The target is TnpB, an IS66 family insertion sequence element accessory protein from an uncultured Sutterella species: MKFPSGNRRITLVVSPVDLRSGYRSLSAIARAALDIDVESGKEIVVFISRRRTCCKVIWCDERGSATLIRGLHVGRFESFLARAEGPSTKHFTAADLEKFLDGDPIYVKRSGLLS

The starting binder is a nanobody, numbered sequentially along its chain: QVQLVESGGGLVQAGGSLRLSCAASGNTDNIKKMGWYRQTPGSQRELVATIPRNFDNTAGNTNYVDSVKGRFTISGDNAKNTVYLQMSSLKPEDTAVYYCNLLRWITSRGEYDLYWGQGTQVTVSS

Folding the sequences together gives this model.
Amino acid sequence: MKFPSGNRRITLVVSPVDLRSGYRSLSAIARAALDIDVESGKEIVVFISRRRTCCKVIWCDERGSATLIRGLHVGRFESFLARAEGPSTKHFTAADLEKFLDGDPIYVKRSGLLS
Amino acid sequence: QVQLVESGGGLVQAGGSLRLSCAASGNTDNIKKMGWYRQTPGSQRELVATIPRNFDNTAGNTNYVDSVKGRFTISGDNAKNTVYLQMSSLKPEDTAVYYCNLLRWITSRGEYDLYWGQGTQVTVSS
């Protein structure tokens, strides 16, 4: 899925969040858990549900705030940091985010090649 | 379920002081952080301050928005599950509805939840 990332830093919150929350509460969670200021317009934050069947992406630009709500018809969003204690994050490239939003794996794991 | 009740708002002259309180009740297990936000009509709710659940407000453990640094102090009382915002040197631009919030980990659901209070009005006259 194409996403208008621009030059924003992209952060996945690996720890699940109650996605009944809207932009205001998700922005406050990013601040409280990660010290990320979505209102700066320099950050994109991705939240996932516990079952990884739904995600929300929040960001701002000069005109306002935005929330993408993404559900998969089949499968689940990738989990690559599910075993971290406390709030865990992963940084995405724009290409990583676009693969993630389709429910595709971002990394190809090979012996000795995974950084 | 968590309930948050703010109090201590009101009308004050510029340069004056107020102390806000936010009492948490209900299921207060696994609180991670508490904080204060404020909102004016037609604007987004903005951060004022956060504090970890142990209420350690030494440098490095709290966050403040730049516009309130040196004027506002966040603190808490473990026995009362209550967070405070001491506001000093108040300015007309501090006029807003002040909201308490609380980030909690819900073990049975495996997720973070954020709770908001109903807000308390602070009005600073020039």
């Amino acid at each position: 899925m194409k996403f208008p990332s621009g030059n924003r830093r992209i952060t996945l919150v690996v720890s699940p969040v109650d996605l009944r929350s809207g932009y205001r509460s998700l922005s406050a969670i990013a601040r409280a858990a990660l010290d990320i200021d979505v209102e700066s317009g320099k950050e994109i934050v991705v939240f996932i549900s516990r079952r990884r069947t739904c995600c929300k992406v929040i960001w701002c630009d000069e005109r306002g705030s935005a929330t993408l709500i993404r559900g998969l018809h089949v499968g689940r969003f990738e989990s690559f940091l599910a075993r971290a204690e406390g709030p865990s994050t992963k940084h995405f490239t724009a290409a990583d985010l676009e693969k993630f939003l389709d429910g595709d794996p971002i990394y190809v794991k090979r012996s000795g090649l995974l950084s | 379920q968590v309930q948050l009740v703010e109090s201590g708002g009101g009308l004050v002259q510029a340069g004056g002081s107020l102390r806000l309180s936010c009492a948490a009740s209900g299921n207060t297990d696994n609180i991670k952080k508490m904080g204060w936000y404020r909102q004016t009509p037609g604007s987004q709710r903005e951060l004022v301050a956060t504090i970890p659940r142990n209420f350690d407000n030494t440098a490095g453990n709290t966050n403040y928005v730049d516009s309130v640094k040196g004027r506002f102090t966040i603190s808490g009382d473990n026995a009362k599950n209550t967070v405070y915002l001491q506001m000093s040197s108040l300015k007309p631009e501090d006029t807003a509805v002040y909201y308490c919030n609380l980030l909690r980990w819900i073990t049975s659901r495996g997720e973070y939840d954020l709770y908001w209070g109903q807000g308390t009005q602070v009005t600073v006259s020039s």

The site combines a helical surface of the target, including S25, A28, I29, A32 and A33, with loops carrying S15 to D18, R50, G86 and P87. The binder meets it with CDR3, CDR1 and several framework residues. All structures and binding outcomes here are computed, and none has been measured. Each trial edits the parent, meaning the best design so far.

In CDR3, the binder's Y112 rests against target S15 and P87 and makes backbone hydrogen bonds with P16 and D18. Does Y to I at position 112 do anything to binding? Not really: it is predicted to be neutral, and the parent stays. Isoleucine loses the D18 bond but adds packing with V17 and I29, perhaps an even trade.

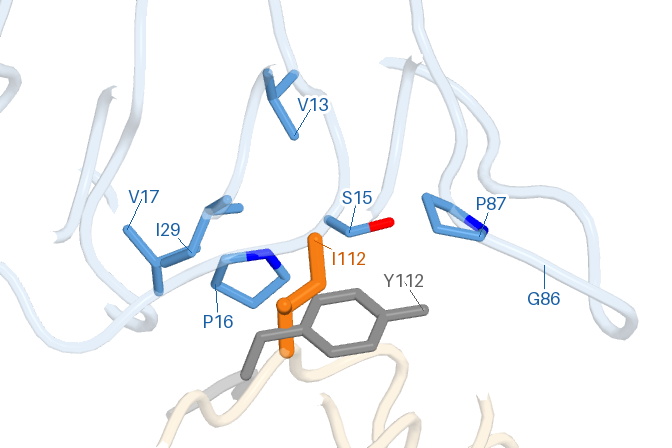
Y to I at 112 near target S15, V17, I29 and P87, with the old side chain gray, the new one orange and the target's residues blue. The close-ups each come from a single predicted structure, whose polar contacts are dashed; the text goes by what most predictions agree on, which may be fewer bonds.

Would you expect Y to L at position 112, replacing the same ring, to destabilise the complex? Yes, it is likely destabilised. Leucine touches S15 and V17 but loses P87 and the D18 bond. Unlike isoleucine, it also misses I29, which may leave too little compensation.

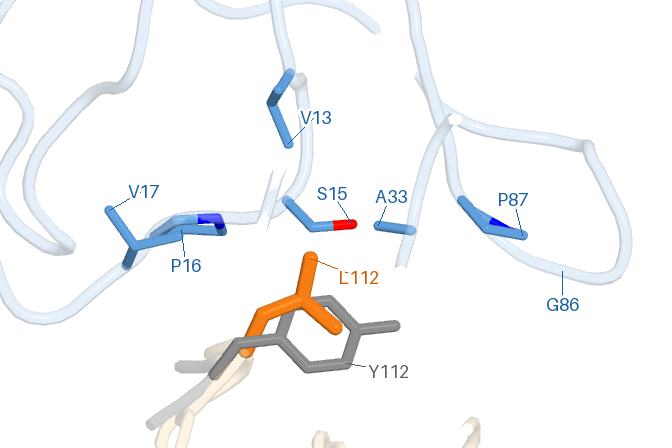
Y to L at 112, with target S15, V17 and P87.

Next door, the binder's E111 lies against target P16, V17 and D18, putting two negative charges close together. Would E to L at position 111 make the binder better? Probably not; it looks far worse, and no reliable bound structure emerges. Removing the repulsion is apparently not enough.

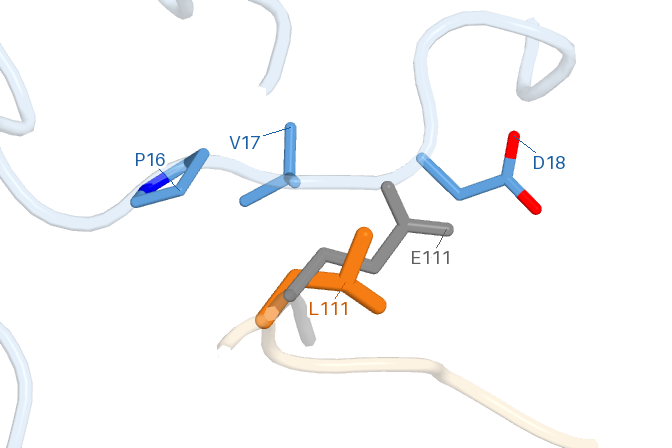
E to L at 111, with target P16, V17 and D18.

Does E to R at position 111, reversing the charge beside target D18, strengthen binding? No, predicted binding gets much weaker. The binder cannot be placed with confidence, so there are no contacts to explain why.

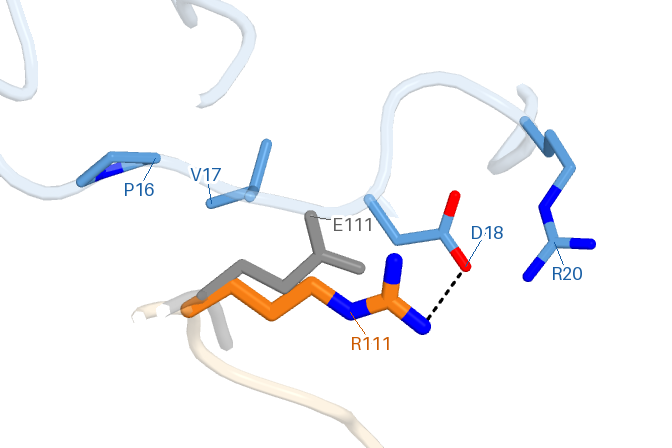
E to R at 111, with target P16, V17, D18 and R20.

In CDR1, the binder's K33 forms a salt bridge with target D35, touches A32 and hydrogen-bonds to its backbone. Does K to Y at position 33 affect binding? Yes, it is predicted to strengthen it, and this becomes the parent. Tyrosine gives up both polar links but covers target A32 and A33, while the binder's L114 gains A28 and its L103 leaves A33. A broad ring may suit these small alanines better than an exposed charge does.

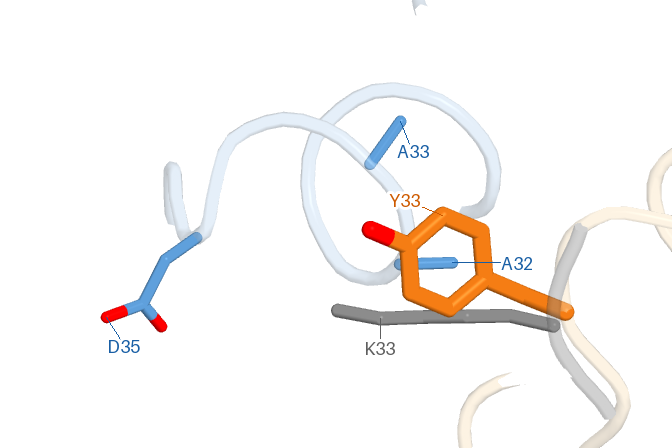
K to Y at 33, with target A32, A33 and D35.

Would you expect Y to K at position 33, removing that ring, plus E to I at position 111, beside target P16 to D18, to destabilise the complex? Yes, it is likely much less stable, with no dependable pose. Undoing the earlier gain probably contributes, but the effects cannot be separated.

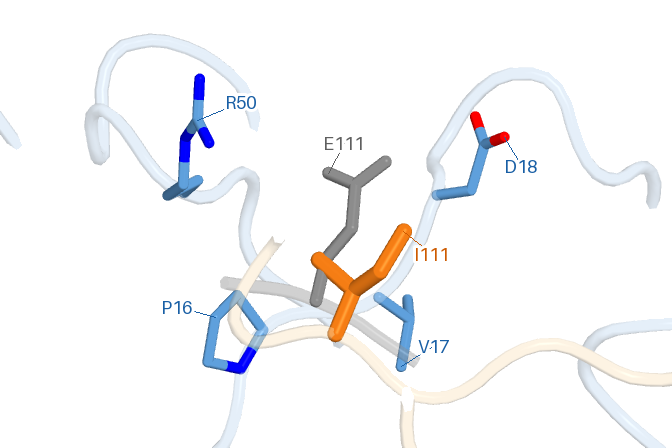
E to I at 111, with target P16, V17, D18 and R50.

The binder's CDR3 residue L114 sits on the target helix at S25, A28 and I29. Would L to I at position 114 improve the binder? Probably not; it looks worse. Isoleucine touches the same residues, but the binder's framework W116 loses contact with target R24. Branching nearer the backbone may disturb the local fit.

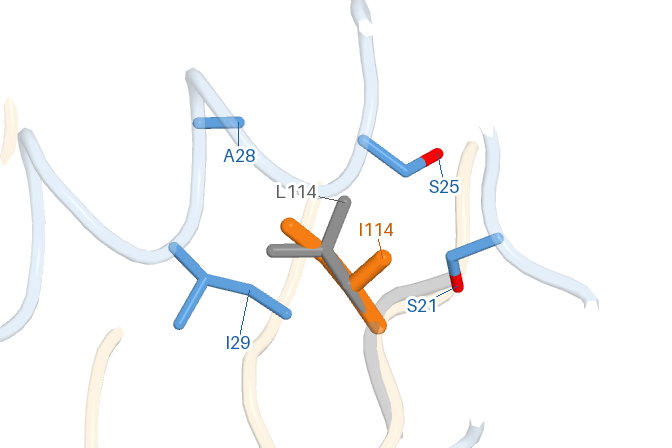
L to I at 114, with target S25, A28 and I29.

Does L to W at position 114, on that same helical patch, strengthen binding? No, modelled binding gets far weaker, and the pose is uncertain. The double ring may be too bulky here.

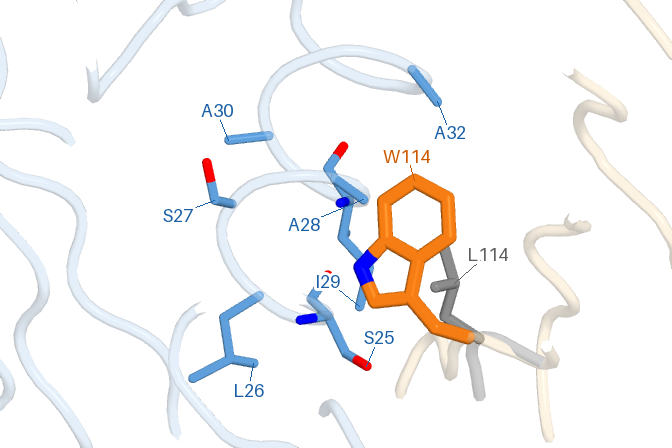
L to W at 114, laid onto the parent's pose, with target S25, A28, I29 and A32.

Does L to Y at position 114, setting a single ring against the helix, change binding? Yes, it is predicted to weaken it greatly. Again no convincing complex forms, consistent with limited room.

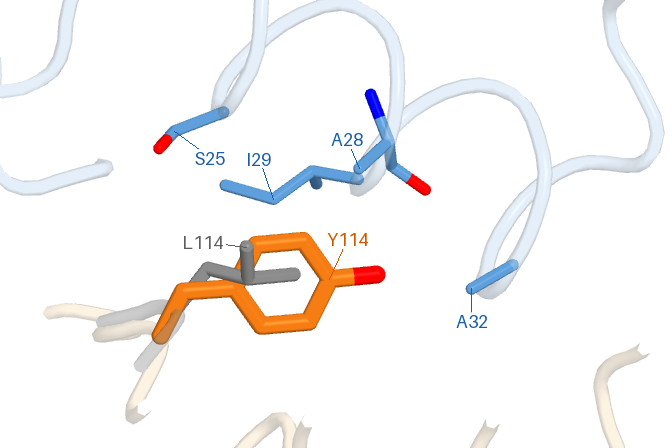
L to Y at 114, with target S25, A28, I29 and A32.

Would you expect E to A at position 111, on the target's P16 to D18 loop, plus L to F at position 114, on its helix, to destabilise the complex? Yes, stability likely drops. Alanine keeps P16 and V17 but loses D18, and phenylalanine keeps leucine's partners. Either lost packing or extra bulk could be responsible.

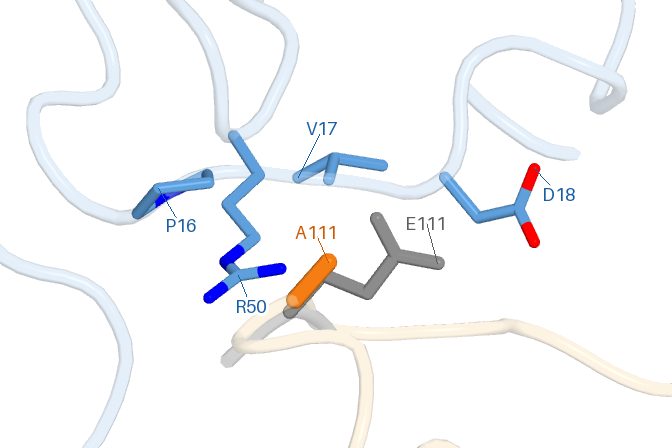
E to A at 111, with target P16, V17 and D18.

The binder's L103, also in CDR3, touches target I29. Would L to P at position 103 make the binder better? Probably not; it looks worse. Proline contacts target A32 and A33 instead, and the binder's N30 and K32 find new contacts. However, its Y33 loses both alanines and its Y37 loses A28, suggesting that the rigid proline shifts the interface.

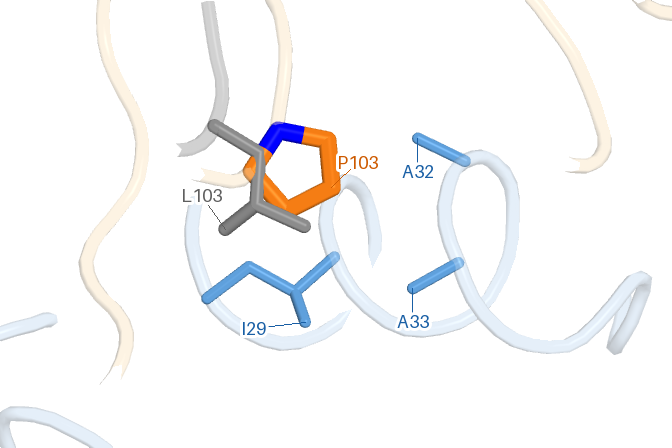
L to P at 103, with target I29, A32 and A33.

Does Y to I at position 33, over the target's alanine pair, together with L to Y at position 103, against I29, strengthen binding? No, predicted binding falls sharply. There is no trustworthy pose, and this trial alone cannot assign the blame.

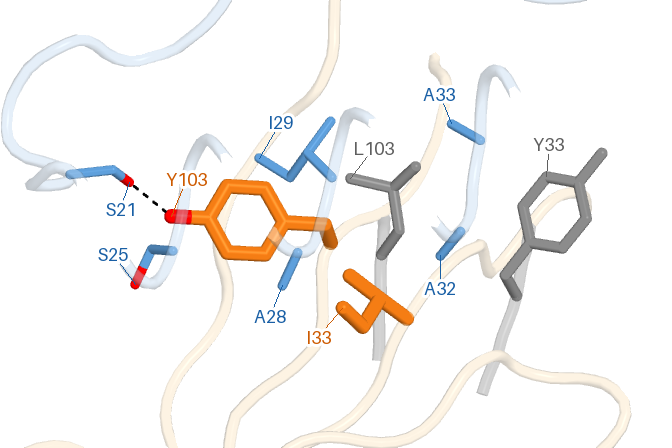
Y to I at 33 and L to Y at 103, with target I29, A32 and A33.

Does Y to I at position 33, over target A32 and A33, do anything on its own? Yes, it is predicted to weaken binding greatly, enough that it could explain the previous result. Isoleucine reaches only A32, while the binder's D113 and L114 lose packing with D18 and A28 respectively. The ring's breadth seems to matter more than simply being hydrophobic.

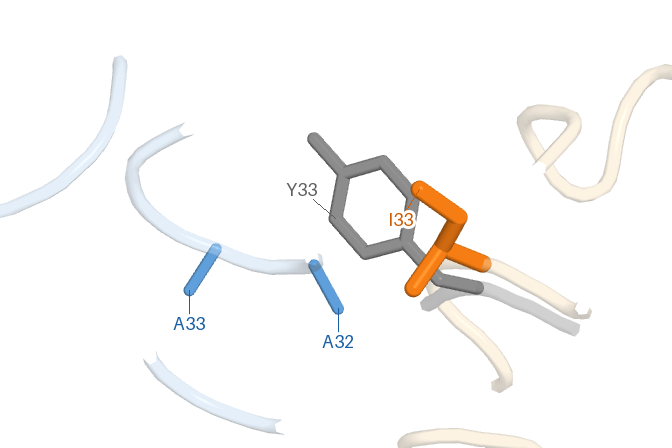
Y to I at 33, with target A32 and A33.

In CDR3, the binder's G110 only grazes target P16 and R50, while its D113 sits against the like-charged D18. Would you expect G to N at position 110 plus D to I at position 113 to destabilise the complex? No, stability likely stays about the same, and the parent is kept. Asparagine remains at the fringe, and isoleucine touches D18 without repulsion. The binder's L114 loses A28, possibly offsetting any benefit.

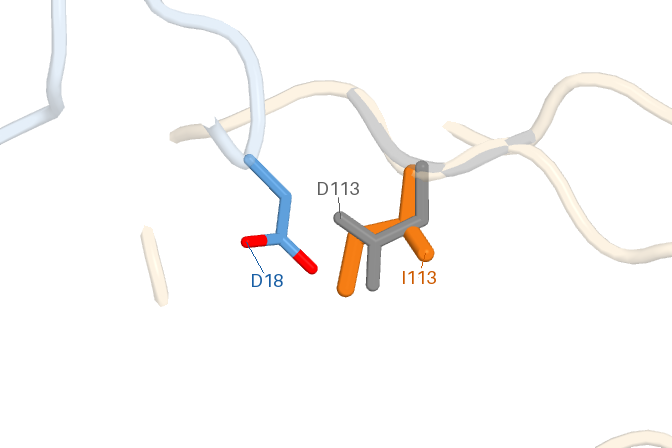
D to I at 113, with target D18.

Would G to E at position 110, near target R50, plus E to F at position 111, against P16 to D18, make the binder better? Probably, yes, and this becomes the parent. E110 forms a salt bridge with R50, while F111 keeps the loop contacts without repelling D18. Both are plausible contributors, though the trial does not separate them.

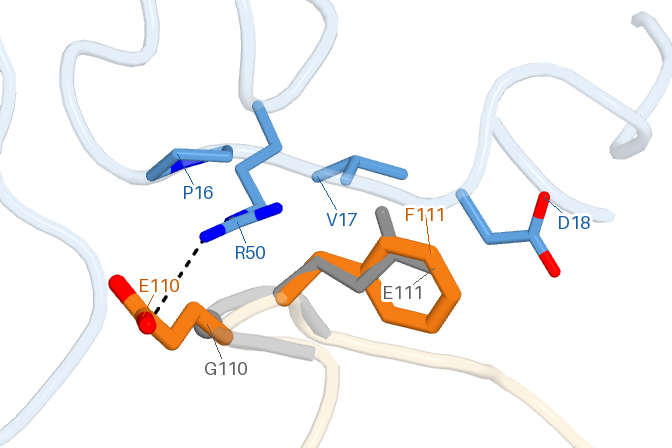
G to E at 110 and E to F at 111, with target P16, V17, D18 and R50.

The binder's D113 still faces target D18. Does D to K at position 113 strengthen binding? Yes, predicted binding strengthens, giving a new parent. Lysine makes a salt bridge with D18, and the binder's Y112 gains a hydrogen bond to the backbone of target G86. Turning repulsion into attraction apparently outweighs the nearby positive charge of target R20.

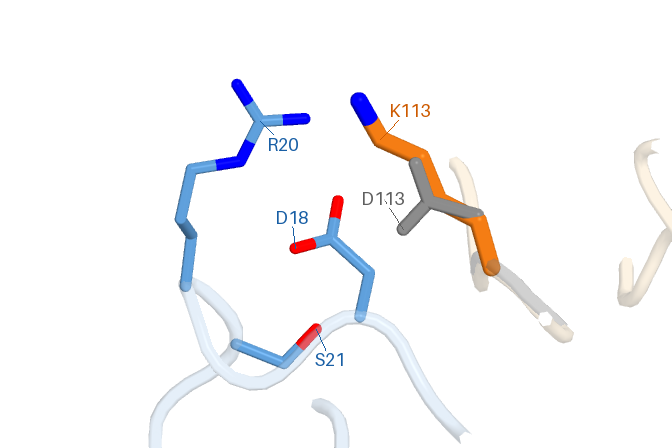
D to K at 113, with target D18 and R20.

Does E to N at position 110, replacing the binder's charged partner for target R50, do anything to binding? Yes, it is predicted to weaken it severely. Asparagine still touches R50, but the salt bridge is gone, and the binder's L114 loses A28. The charge seems important in this parent.

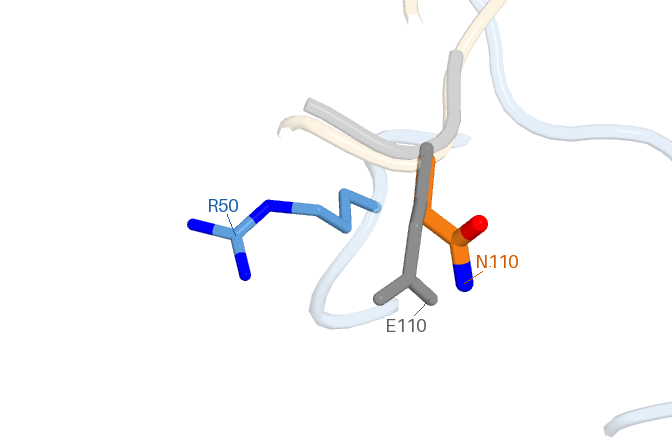
E to N at 110, with target R50.

The binder's Y112 now packs with target S15, G86 and P87 and hydrogen-bonds to the backbones of P16, D18 and G86. Would you expect Y to V at position 112 to destabilise the complex? Yes, it is likely far less stable, with no credible pose. Valine may be too short to span the two loops, and it lacks tyrosine's hydroxyl.

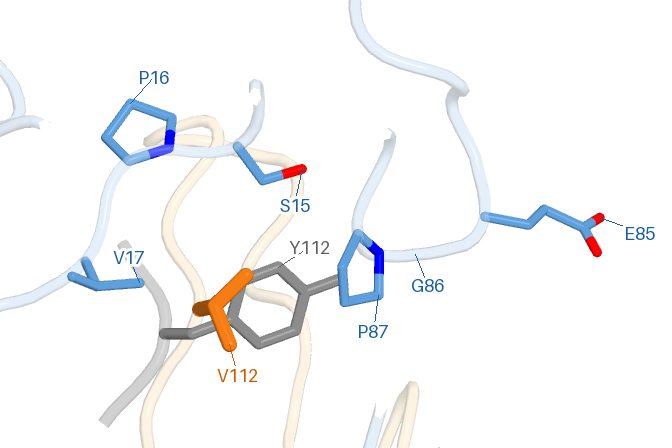
Y to V at 112, with target S15, P16, G86 and P87.

The best design carries K to Y at 33, G to E at 110, E to F at 111 and D to K at 113. Its modelled interface is confident, and it is predicted to bind far better than the start: QVQLVESGGGLVQAGGSLRLSCAASGNTDNIKYMGWYRQTPGSQRELVATIPRNFDNTAGNTNYVDSVKGRFTISGDNAKNTVYLQMSSLKPEDTAVYYCNLLRWITSREFYKLYWGQGTQVTVSS

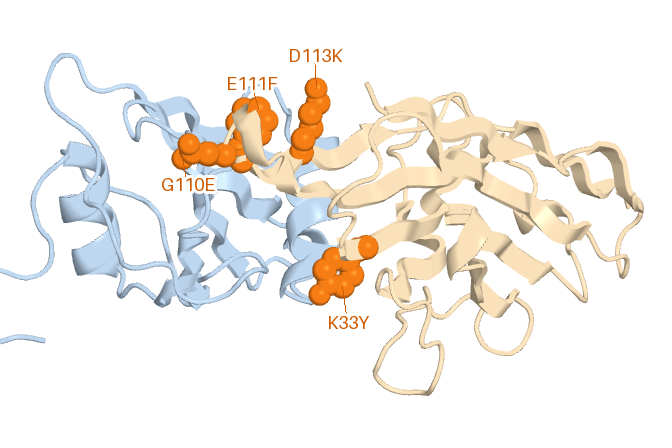
The final complex, with the target pale blue, the binder pale orange and the changed side chains as orange spheres.

On the target's helical surface, the predictions favor a broad ring at binder position 33 over A32 and A33, and leucines at 103 and 114 against I29. The binder's framework residues Y37, R45, L47, N63 and W116 also make contact but were never varied.

Along the target's loops, the predictions favor opposite charges: binder E110 for R50 and K113 for D18. Between them, F111 lies on P16 to D18, though it was only tried alongside E110, and Y112 reaches across to G86 and P87.

The predictions argue against isoleucine at binder position 33, proline at 103, leucine or arginine at 111, leucine or valine at 112, isoleucine or large rings at 114, and giving up the charge at 110.